# Mutating a nanobody against an Icerudivirus SCP2 domain-containing protein

The target is an SCP2 domain-containing protein from Icerudivirus.

Target sequence: MSQKVEFPLNVELESQEEKVEFQVKKLYKFFNYVENYHNSKISSEASGNHLYLFIKDGELNVDYDGDFVIKAPSLHVSISIDRNENQVEINGNANGYEFKIKFVGKISVLARQNRVMLIFKVESLPEISRY

Starting nanobody, numbered sequentially along the chain: QVQLVESGGGSAQPGGSLRLSCAVSGSDFAIVTMGWFRQAPGKQRELVARIDVVGDDTNYADSVKGRFTISRDNGWNTVYLQSNSLKPEDSAVYYCNVIAYSLDDFKKYDYWGQGTQVTVSS

In silico complex, binder last:
């Protein structure tokens, strides 16, 4: 069964900018955990309301459904954007560690020479599920 | 690496318009912000306008709001500054700026154009 990671309700943020930065830092900490404990081919950076994922030794493809699929040694990440264009779903498997992340936001993807960059603008509190 | 080529500068009369363009080329990078700065003689370089590539969020200096519009093409290869209702105070060297992550080391870098002169007659 999936496990949700929720933002604590008792944390009061002073501004919308601080709320957005906290949302991105939640994802950054999650991907930092994935990098450190499951697969170092994926790393991340956070800046404002943007999350950057960097994948070494990665190959980017677009599948039949229009999903972005990134594969690296022992790492599989697929990214679906639903028909509303504002719902992003990330499905990952890092060395057997399975996860799913959903949030409202936007994506840009760049890939060259076994390196893949994913750029997310995060606009909602992300839902993180682990299997 | 990122290479920036500015164009569209020159002279204008007060109340006139100019459209600045900055062609962004190169490989192995992901642009995150594009913008325009300006510097008049004896003054500090100041932000004029900025656009985030993901999401198209824009930001303008108070001195140009309502008169200047930043935009980009669909391919993210060119950023524009449409400068209307020009004033003598807008005279400056205008610099294109790009912030991008490099695919070579996944680090963030600032890139700057060589600048283009805008002169509004007094």
């Amino acid at each position: 069964m999936s496990q949700k990671v929720e933002f604590p309700l008792n944390v009061e943020l002073e501004s919308q900018e601080e709320k957005v930065e906290f949302q991105v830092k939640k994802l950054y900490k999650f991907f930092n955990y994935v990098e450190n404990y499951h697969n170092s081919k994926i790393s991340s950076e956070a800046s404002g309301n943007h999350l950057y994922l960097f994948i070494k030794d990665g190959e980017l493809n677009v599948d039949y459904d229009g999903d972005f699929v990134i594969k690296a040694p022992s790492l599989h990440v697929s990214i679906s954007i639903d028909r509303n264009e504002n719902q992003v779903e990330i499905n990952g498997n890092a060395n057997g560690y399975e996860f799913k992340i959903k949030f409202v936001g936007k994506i840009s993807v760049l890939a060259r020479q076994n390196r893949v960059m994913l750029i997310f603008k995060v606009e909602s509190l992300p839902e993180i599920s682990r299997y | 690496q990122v290479q920036l080529v500015e164009s569209g500068g020159g002279s204008a009369q007060p109340g006139g318009s100019l459209r600045l363009s900055c062609a962004v080329s190169g490989s192995d990078f992901a642009i995150v912000t594009m913008g325009w700065f300006r510097q008049a003689p004896g003054k500090q370089r100041e932000l004029v306008a900025r656009i985030d590539v993901v999401g198209d969020d824009t930001n303008y200096a108070d001195s140009v709001k309502g008169r200047f519009t930043i935009s980009r093409d669909n391919g993210w290869n060119t950023v524009y500054l449409q400068s209307n209702s020009l004033k003598p105070e807008d005279s400056a060297v205008y610099y294109c700026n790009v912030i991008a992550y490099s695919l070579d080391d996944f680090k963030k870098y600032d890139y700057w154009g060589q600048g283009t002169q805008v002169t509004v007659s007094s």

All structures and effects of mutations described here are computed predictions, not measurements.

## Trial 1: V32I

V32, in the binder's CDR1, rests against target Y52. If you make it isoleucine, predicted binding goes up, and V32I becomes the current lead. I32 meets the same tyrosine, so the extra methyl group probably just fills out an existing hydrophobic contact.

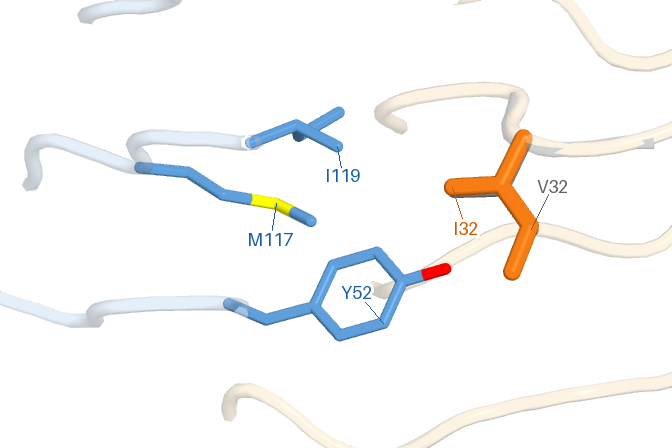
V32I near target Y52, M117 and I119, with the old binder laid onto the new pose (old side chain gray, new one orange, target residues blue). The close-ups each come from a single predicted structure, whose polar contacts are dashed; the discussion ignores those that don't recur across predictions.

## Trial 2: D57W

D57 in CDR2 forms a salt bridge with target K121. Tryptophan here is predicted to be strongly destabilizing for binding, so the aspartate stays. The variant cannot be placed on the target with confidence. It gives up a charge pair and adds a bulky ring, and either could be responsible.

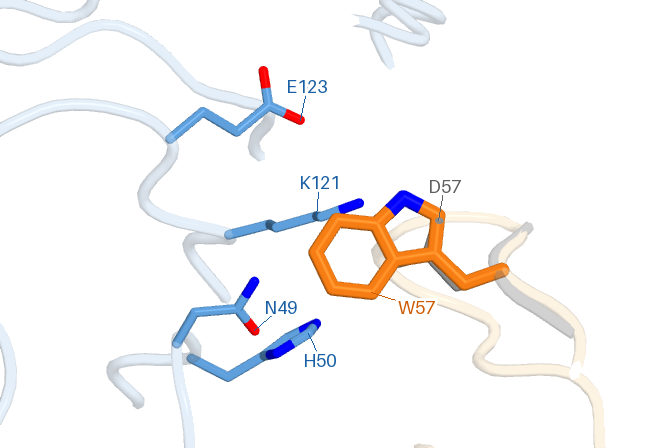
D57W laid onto the earlier design's pose, near target N49, H50, K121 and E123.

## Trial 3: S27V/V54I/G55Y/Y101S

S27 in CDR1 has no steady partner. In CDR2, V54 lies against target K106 and I119 and makes a backbone hydrogen bond to H50, while G55 grazes target K106 and K121. Y101 in CDR3 covers target Y52, F54 and M117.

Together the mutations seem to diminish predicted affinity sharply, and none is kept. No reliable complex emerges. Stripping the ring from position 101 is a plausible cause, as is crowding at 55, but the effects cannot be separated.

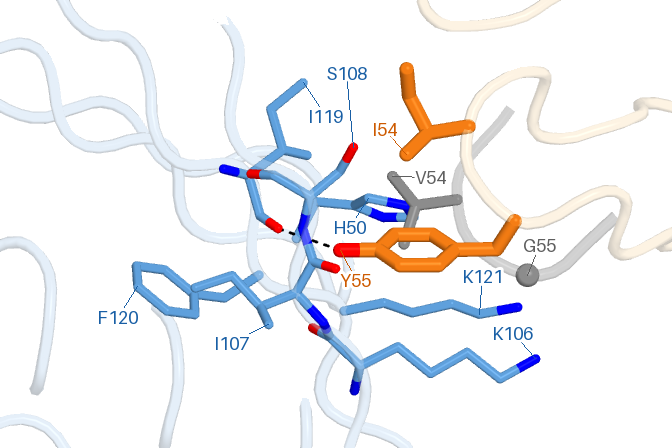
V54I and G55Y, with target residues including H50, K106, I119 and K121.

## Trial 4: A30F

A30 in CDR1 sets its methyl group against target L110 and M117. The computed change in binding with phenylalanine is a large increase, and A30F joins V32I in the current lead.

F30 keeps both partners and also reaches target A111, R112, R115 and V116. The binder shifts: D28 trades a salt bridge with target R112 for a hydrogen bond to Q113, F29 gains a backbone hydrogen bond to target R112, and I32 picks up target M117. Backbone hydrogen bonds from V54 to target H50 and from D104 to target R115 are lost. The ring probably covers enough nonpolar surface to outweigh those losses.

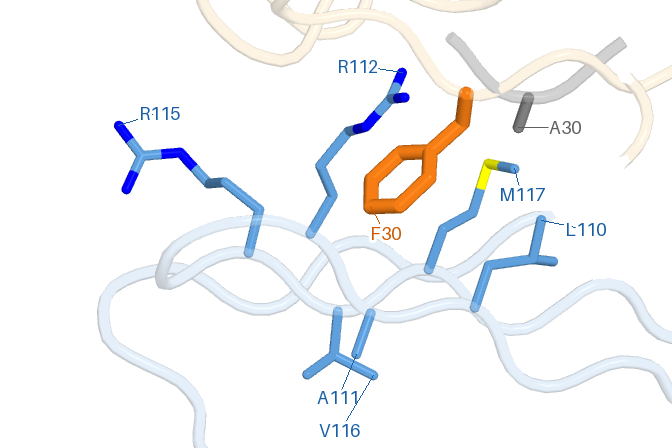
A30F among target L110, A111, R112, R115, V116 and M117.

## Trial 5: F30I

F30 now occupies the target patch between L110 and M117. The isoleucine variant is predicted to associate far less readily than the current lead, and is dropped. It has no well-defined binding mode. Hydrophobicity alone appears insufficient, perhaps because a β-branched side chain cannot mimic a flat ring.

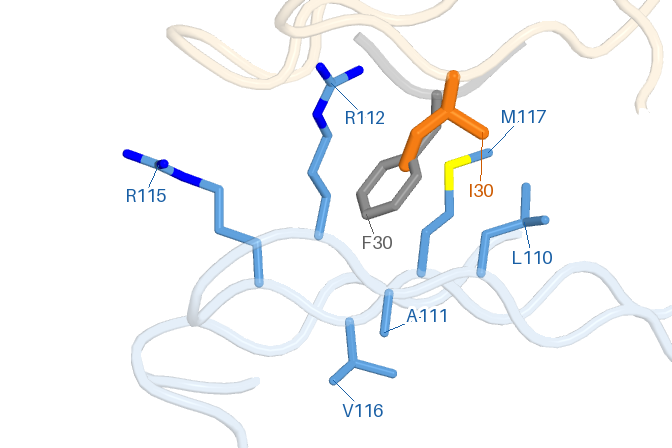
F30I, with target L110, A111, R112, R115, V116 and M117.

## Trial 6: F30L/G55R/Y101N/L103I

F30 sits on that same patch, and G55 brushes target K106 and S108. Y101 hydrogen-bonds to target E45 and lies against it and target Y52, F54 and M117. L103, also in CDR3, contacts target R112, Q113 and R115, with a backbone hydrogen bond to the last.

Modelled affinity worsens greatly, and the current lead stands. There is no trustworthy complex to inspect. Two aromatic contacts go at once, and an arginine arrives near a target lysine, so several explanations are open.

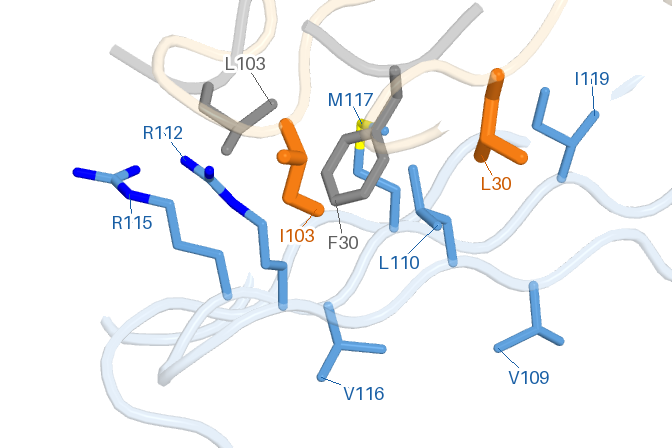
F30L and L103I, with target residues including L110, R112, R115 and M117.

## Trial 7: F30E

Besides its hydrophobic neighbours, F30 touches target R112 and R115. If you put glutamate there, predicted binding goes down steeply, so phenylalanine is retained. The variant finds no convincing position on the target. Any attraction to the arginines presumably fails to pay for losing the ring and putting a charge against target L110 and M117.

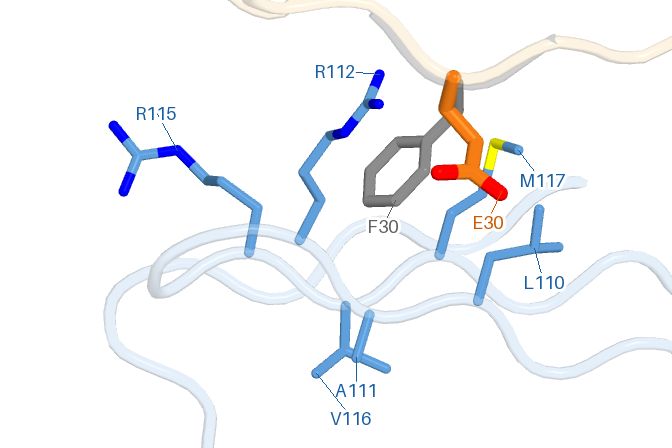
F30E laid onto the earlier design's pose, near target residues including L110, R112, R115 and M117.

## Trial 8: F30L

Here leucine replaces F30 on the target's L110 and M117 patch with no other change. The prediction is strongly destabilizing for binding, and the mutation is discarded. Again the docking is uncertain. Leucine is not β-branched, so the loss of the ring looks like a better explanation than branching. This mutation alone could also account for trial 6, though that does not clear its companions.

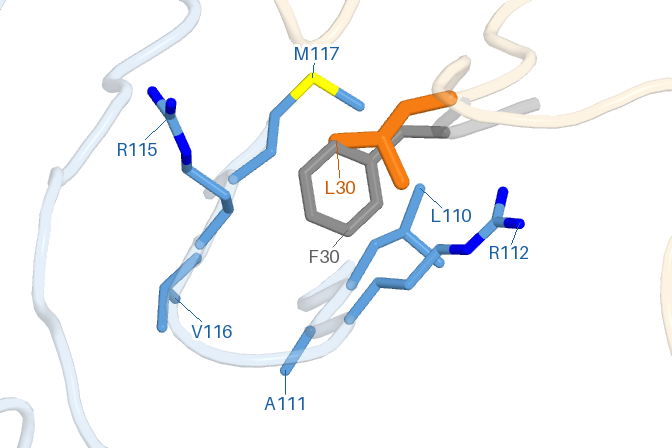
F30L beside target L110, A111, R112, R115, V116 and M117.

## Trial 9: L103F

L103 leans on target R112, Q113 and R115 and makes a backbone hydrogen bond to R115. L103F seems to diminish predicted affinity, so leucine stays. F103 touches the same residues, but the hydrogen bond is gone. The larger, stiffer side chain may hold the CDR3 backbone away from its partner.

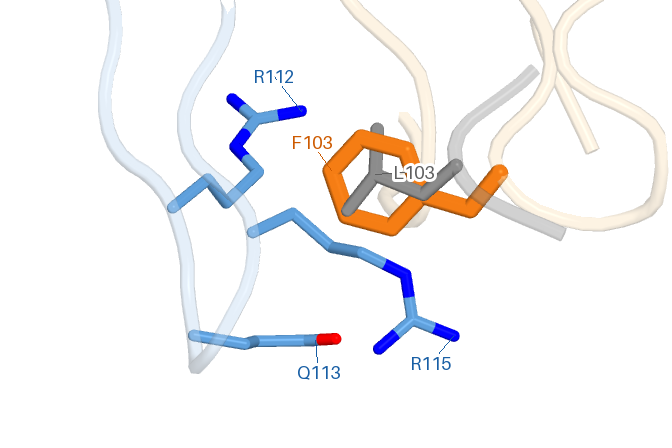
L103F next to target R112, Q113 and R115.

## Trial 10: F30Y

Tyrosine adds a hydroxyl to the F30 ring, whose neighbours include target L110, A111, V116 and M117. The computed change in binding is a large decrease, and F30 remains. With no dependable structure the reason is a guess, but the site may have no room or hydrogen-bond partner for the hydroxyl. Aromatic character alone does not seem to be enough.

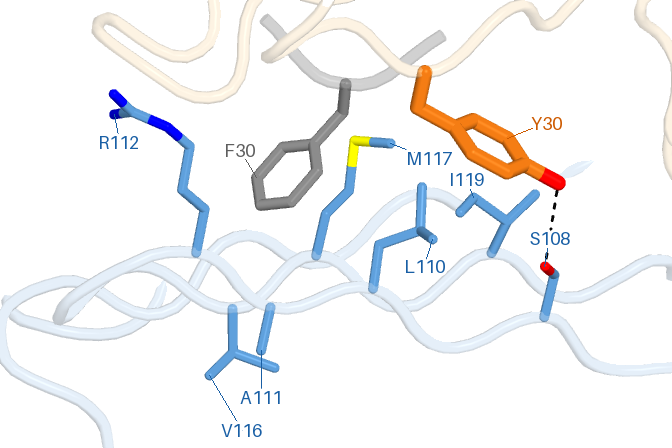
F30Y, with target residues including S108, L110, V116, M117 and I119.

## Trial 11: D28S

D28 in CDR1 hydrogen-bonds to target Q113, a loop residue. The serine variant is expected to associate about as readily as the current lead, which keeps D28. S28 only skims target R112 and Q113. The hydrogen bond therefore seems to contribute little, as is common where water can compete.

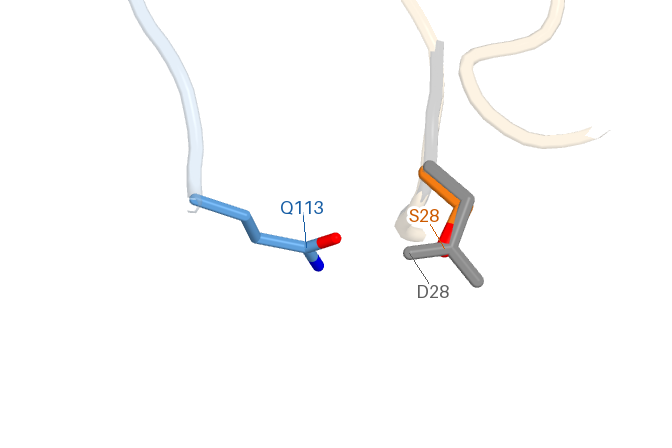
D28S beside target Q113.

## Trial 12: L103Q

Glutamine puts a polar amide where L103 meets target R112, Q113 and R115. Predicted affinity worsens, and the mutation is not kept.

Q103 retains the contact and backbone hydrogen bond with target R115 but lets go of the other two residues. CDR1 also loses its hydrogen bonds from D28 to target Q113 and from F29 to target R112. Leucine may help seat this part of the target against both binder loops.

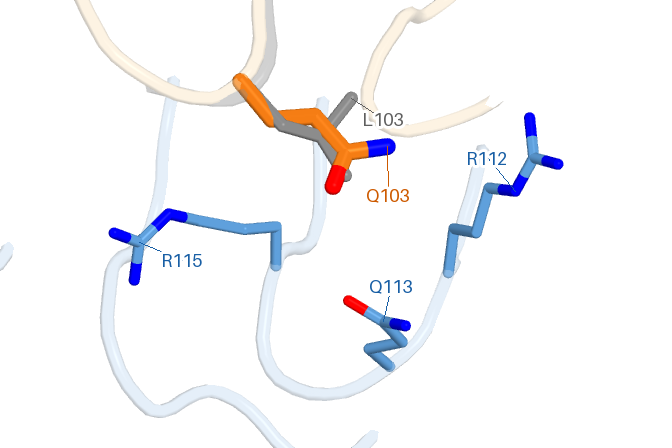
L103Q, with target R112, Q113 and R115.

## Trial 13: D28S/V53P/G55T/L103F

D28 bonds to target Q113, and L103 rests on target R112, Q113 and R115. In CDR2, V53 contacts target L110, and G55 lies just within reach of target K106 and S108.

If you make all four mutations, predicted binding goes down a long way, and the current lead is unchanged. No clear binding mode survives. Alone, D28S is about neutral and L103F costs less than this, which casts suspicion on V53P, G55T or the combination. Both introducing proline and replacing glycine restrict the backbone, and could distort CDR2.

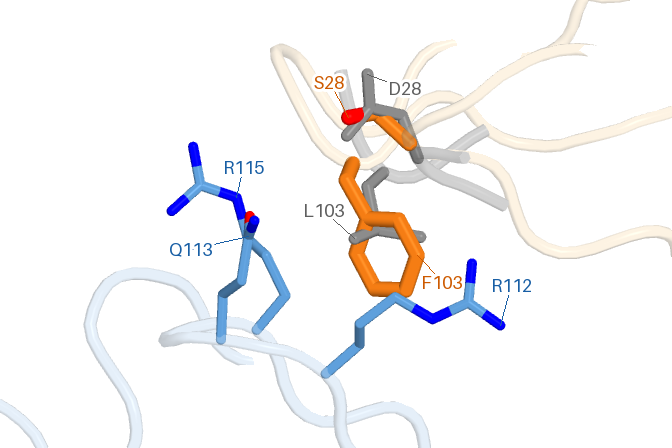
L103F and D28S around target R112, Q113 and R115.

## Trial 14: G26L/D28E/I32P/D52E

In CDR1, G26 grazes target R112, D28 bonds to target Q113, and I32 lies against target Y52, M117 and I119. The binder's D52, in CDR2, has no steady contact. The set is predicted to be stabilizing for binding, and all four mutations enter the current lead.

L26 makes a backbone hydrogen bond to target R112, and E28 keeps the bond to target Q113. P32 stays on target Y52 and M117 but leaves I119. E52 gains a hydrogen bond to target H50 and a salt bridge with K121. Elsewhere, D57 settles against target K106, while V53 loses target L110 and Y101 loses its hydrogen bond to target E45.

Glutamate's longer reach at binder position 52 is an attractive explanation, and proline may stiffen CDR1, but no variant isolates either effect.

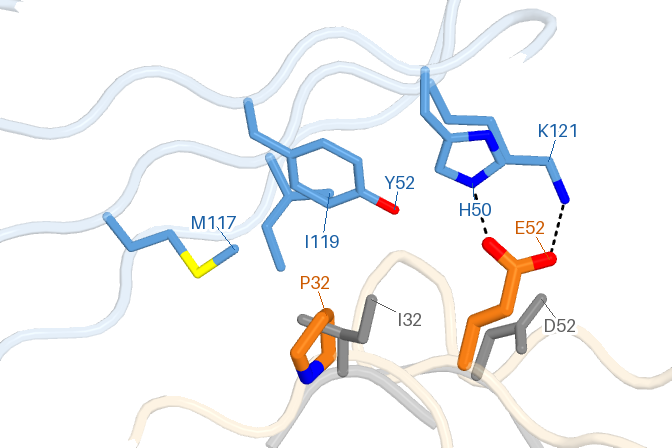
I32P and D52E, with target H50, Y52, M117, I119 and K121.

## Trial 15: E52H/V54N/D57G/Y101R

E52 pairs with target H50 and K121, and D57 forms salt bridges with target K106 and K121. V54 nestles among target K106, I107, I119 and K121, while Y101 rests on target E45, F54 and M117.

These mutations seem to diminish modelled affinity severely, and none is carried forward. The complex is no longer predicted with any certainty. Both acids facing the lysines disappear and two packing residues become more polar, so the loss cannot be assigned to any one change.

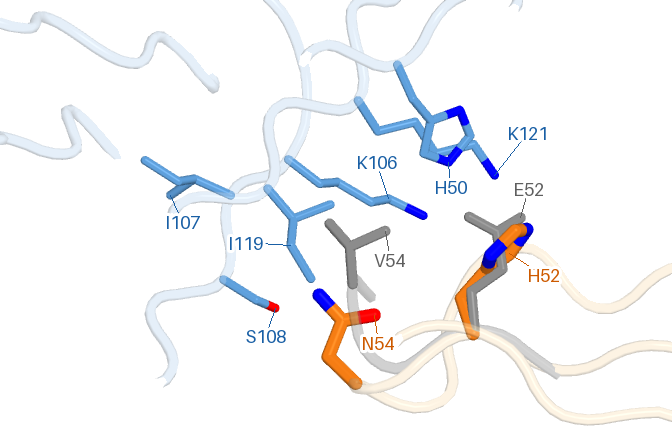
V54N and E52H laid onto the earlier design's pose, near target residues including H50, K106, I119 and K121.

## The resulting design: G26L/D28E/A30F/V32P/D52E

The best design is the one from trial 14, predicted to bind far better than the start and with a confidently modelled interface.

Final sequence: QVQLVESGGGSAQPGGSLRLSCAVSLSEFFIPTMGWFRQAPGKQRELVARIEVVGDDTNYADSVKGRFTISRDNGWNTVYLQSNSLKPEDSAVYYCNVIAYSLDDFKKYDYWGQGTQVTVSS

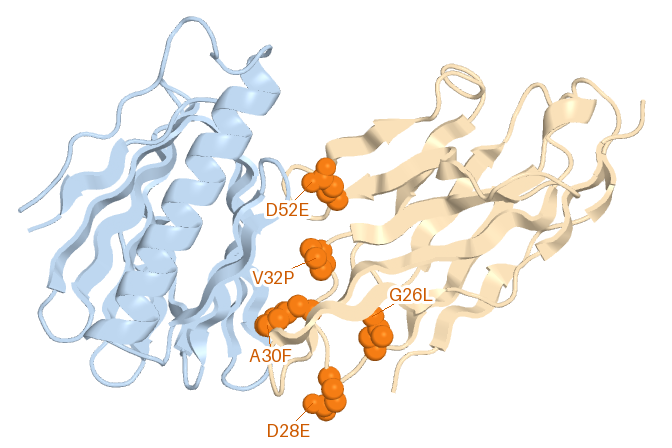
The final complex, with the target pale blue, the binder pale orange and side chains that differ from the start as orange spheres.

## What this target wants from a binder

The site is mostly β-strand, with hydrophobic residues flanked by lysines and arginines. Above all, the predictions favor phenylalanine at binder position 30, against target L110, M117 and their neighbours. Isoleucine, leucine, tyrosine and glutamate all fare far worse. The contacts do not explain why alanine supports a defined complex when leucine and isoleucine do not.

In CDR2, they favor acids at 52 and 57, facing target H50, K106 and K121, with valine at 54 against target I119. Of these positions, only 57 is tested alone, and tryptophan there is very costly. In CDR3, leucine at 103 is preferred to phenylalanine or glutamine. Binder Y101 and F106 both cover target F54 and look worth keeping, although Y101 is changed only alongside other residues and F106 never is.

Position 28 is more forgiving. Position 32 suits a nonpolar residue against target Y52: isoleucine over valine, or proline within the final combination. The predictions argue against replacing the F30 ring, adding bulk or polarity at 103, and removing the acids that face the target's lysines.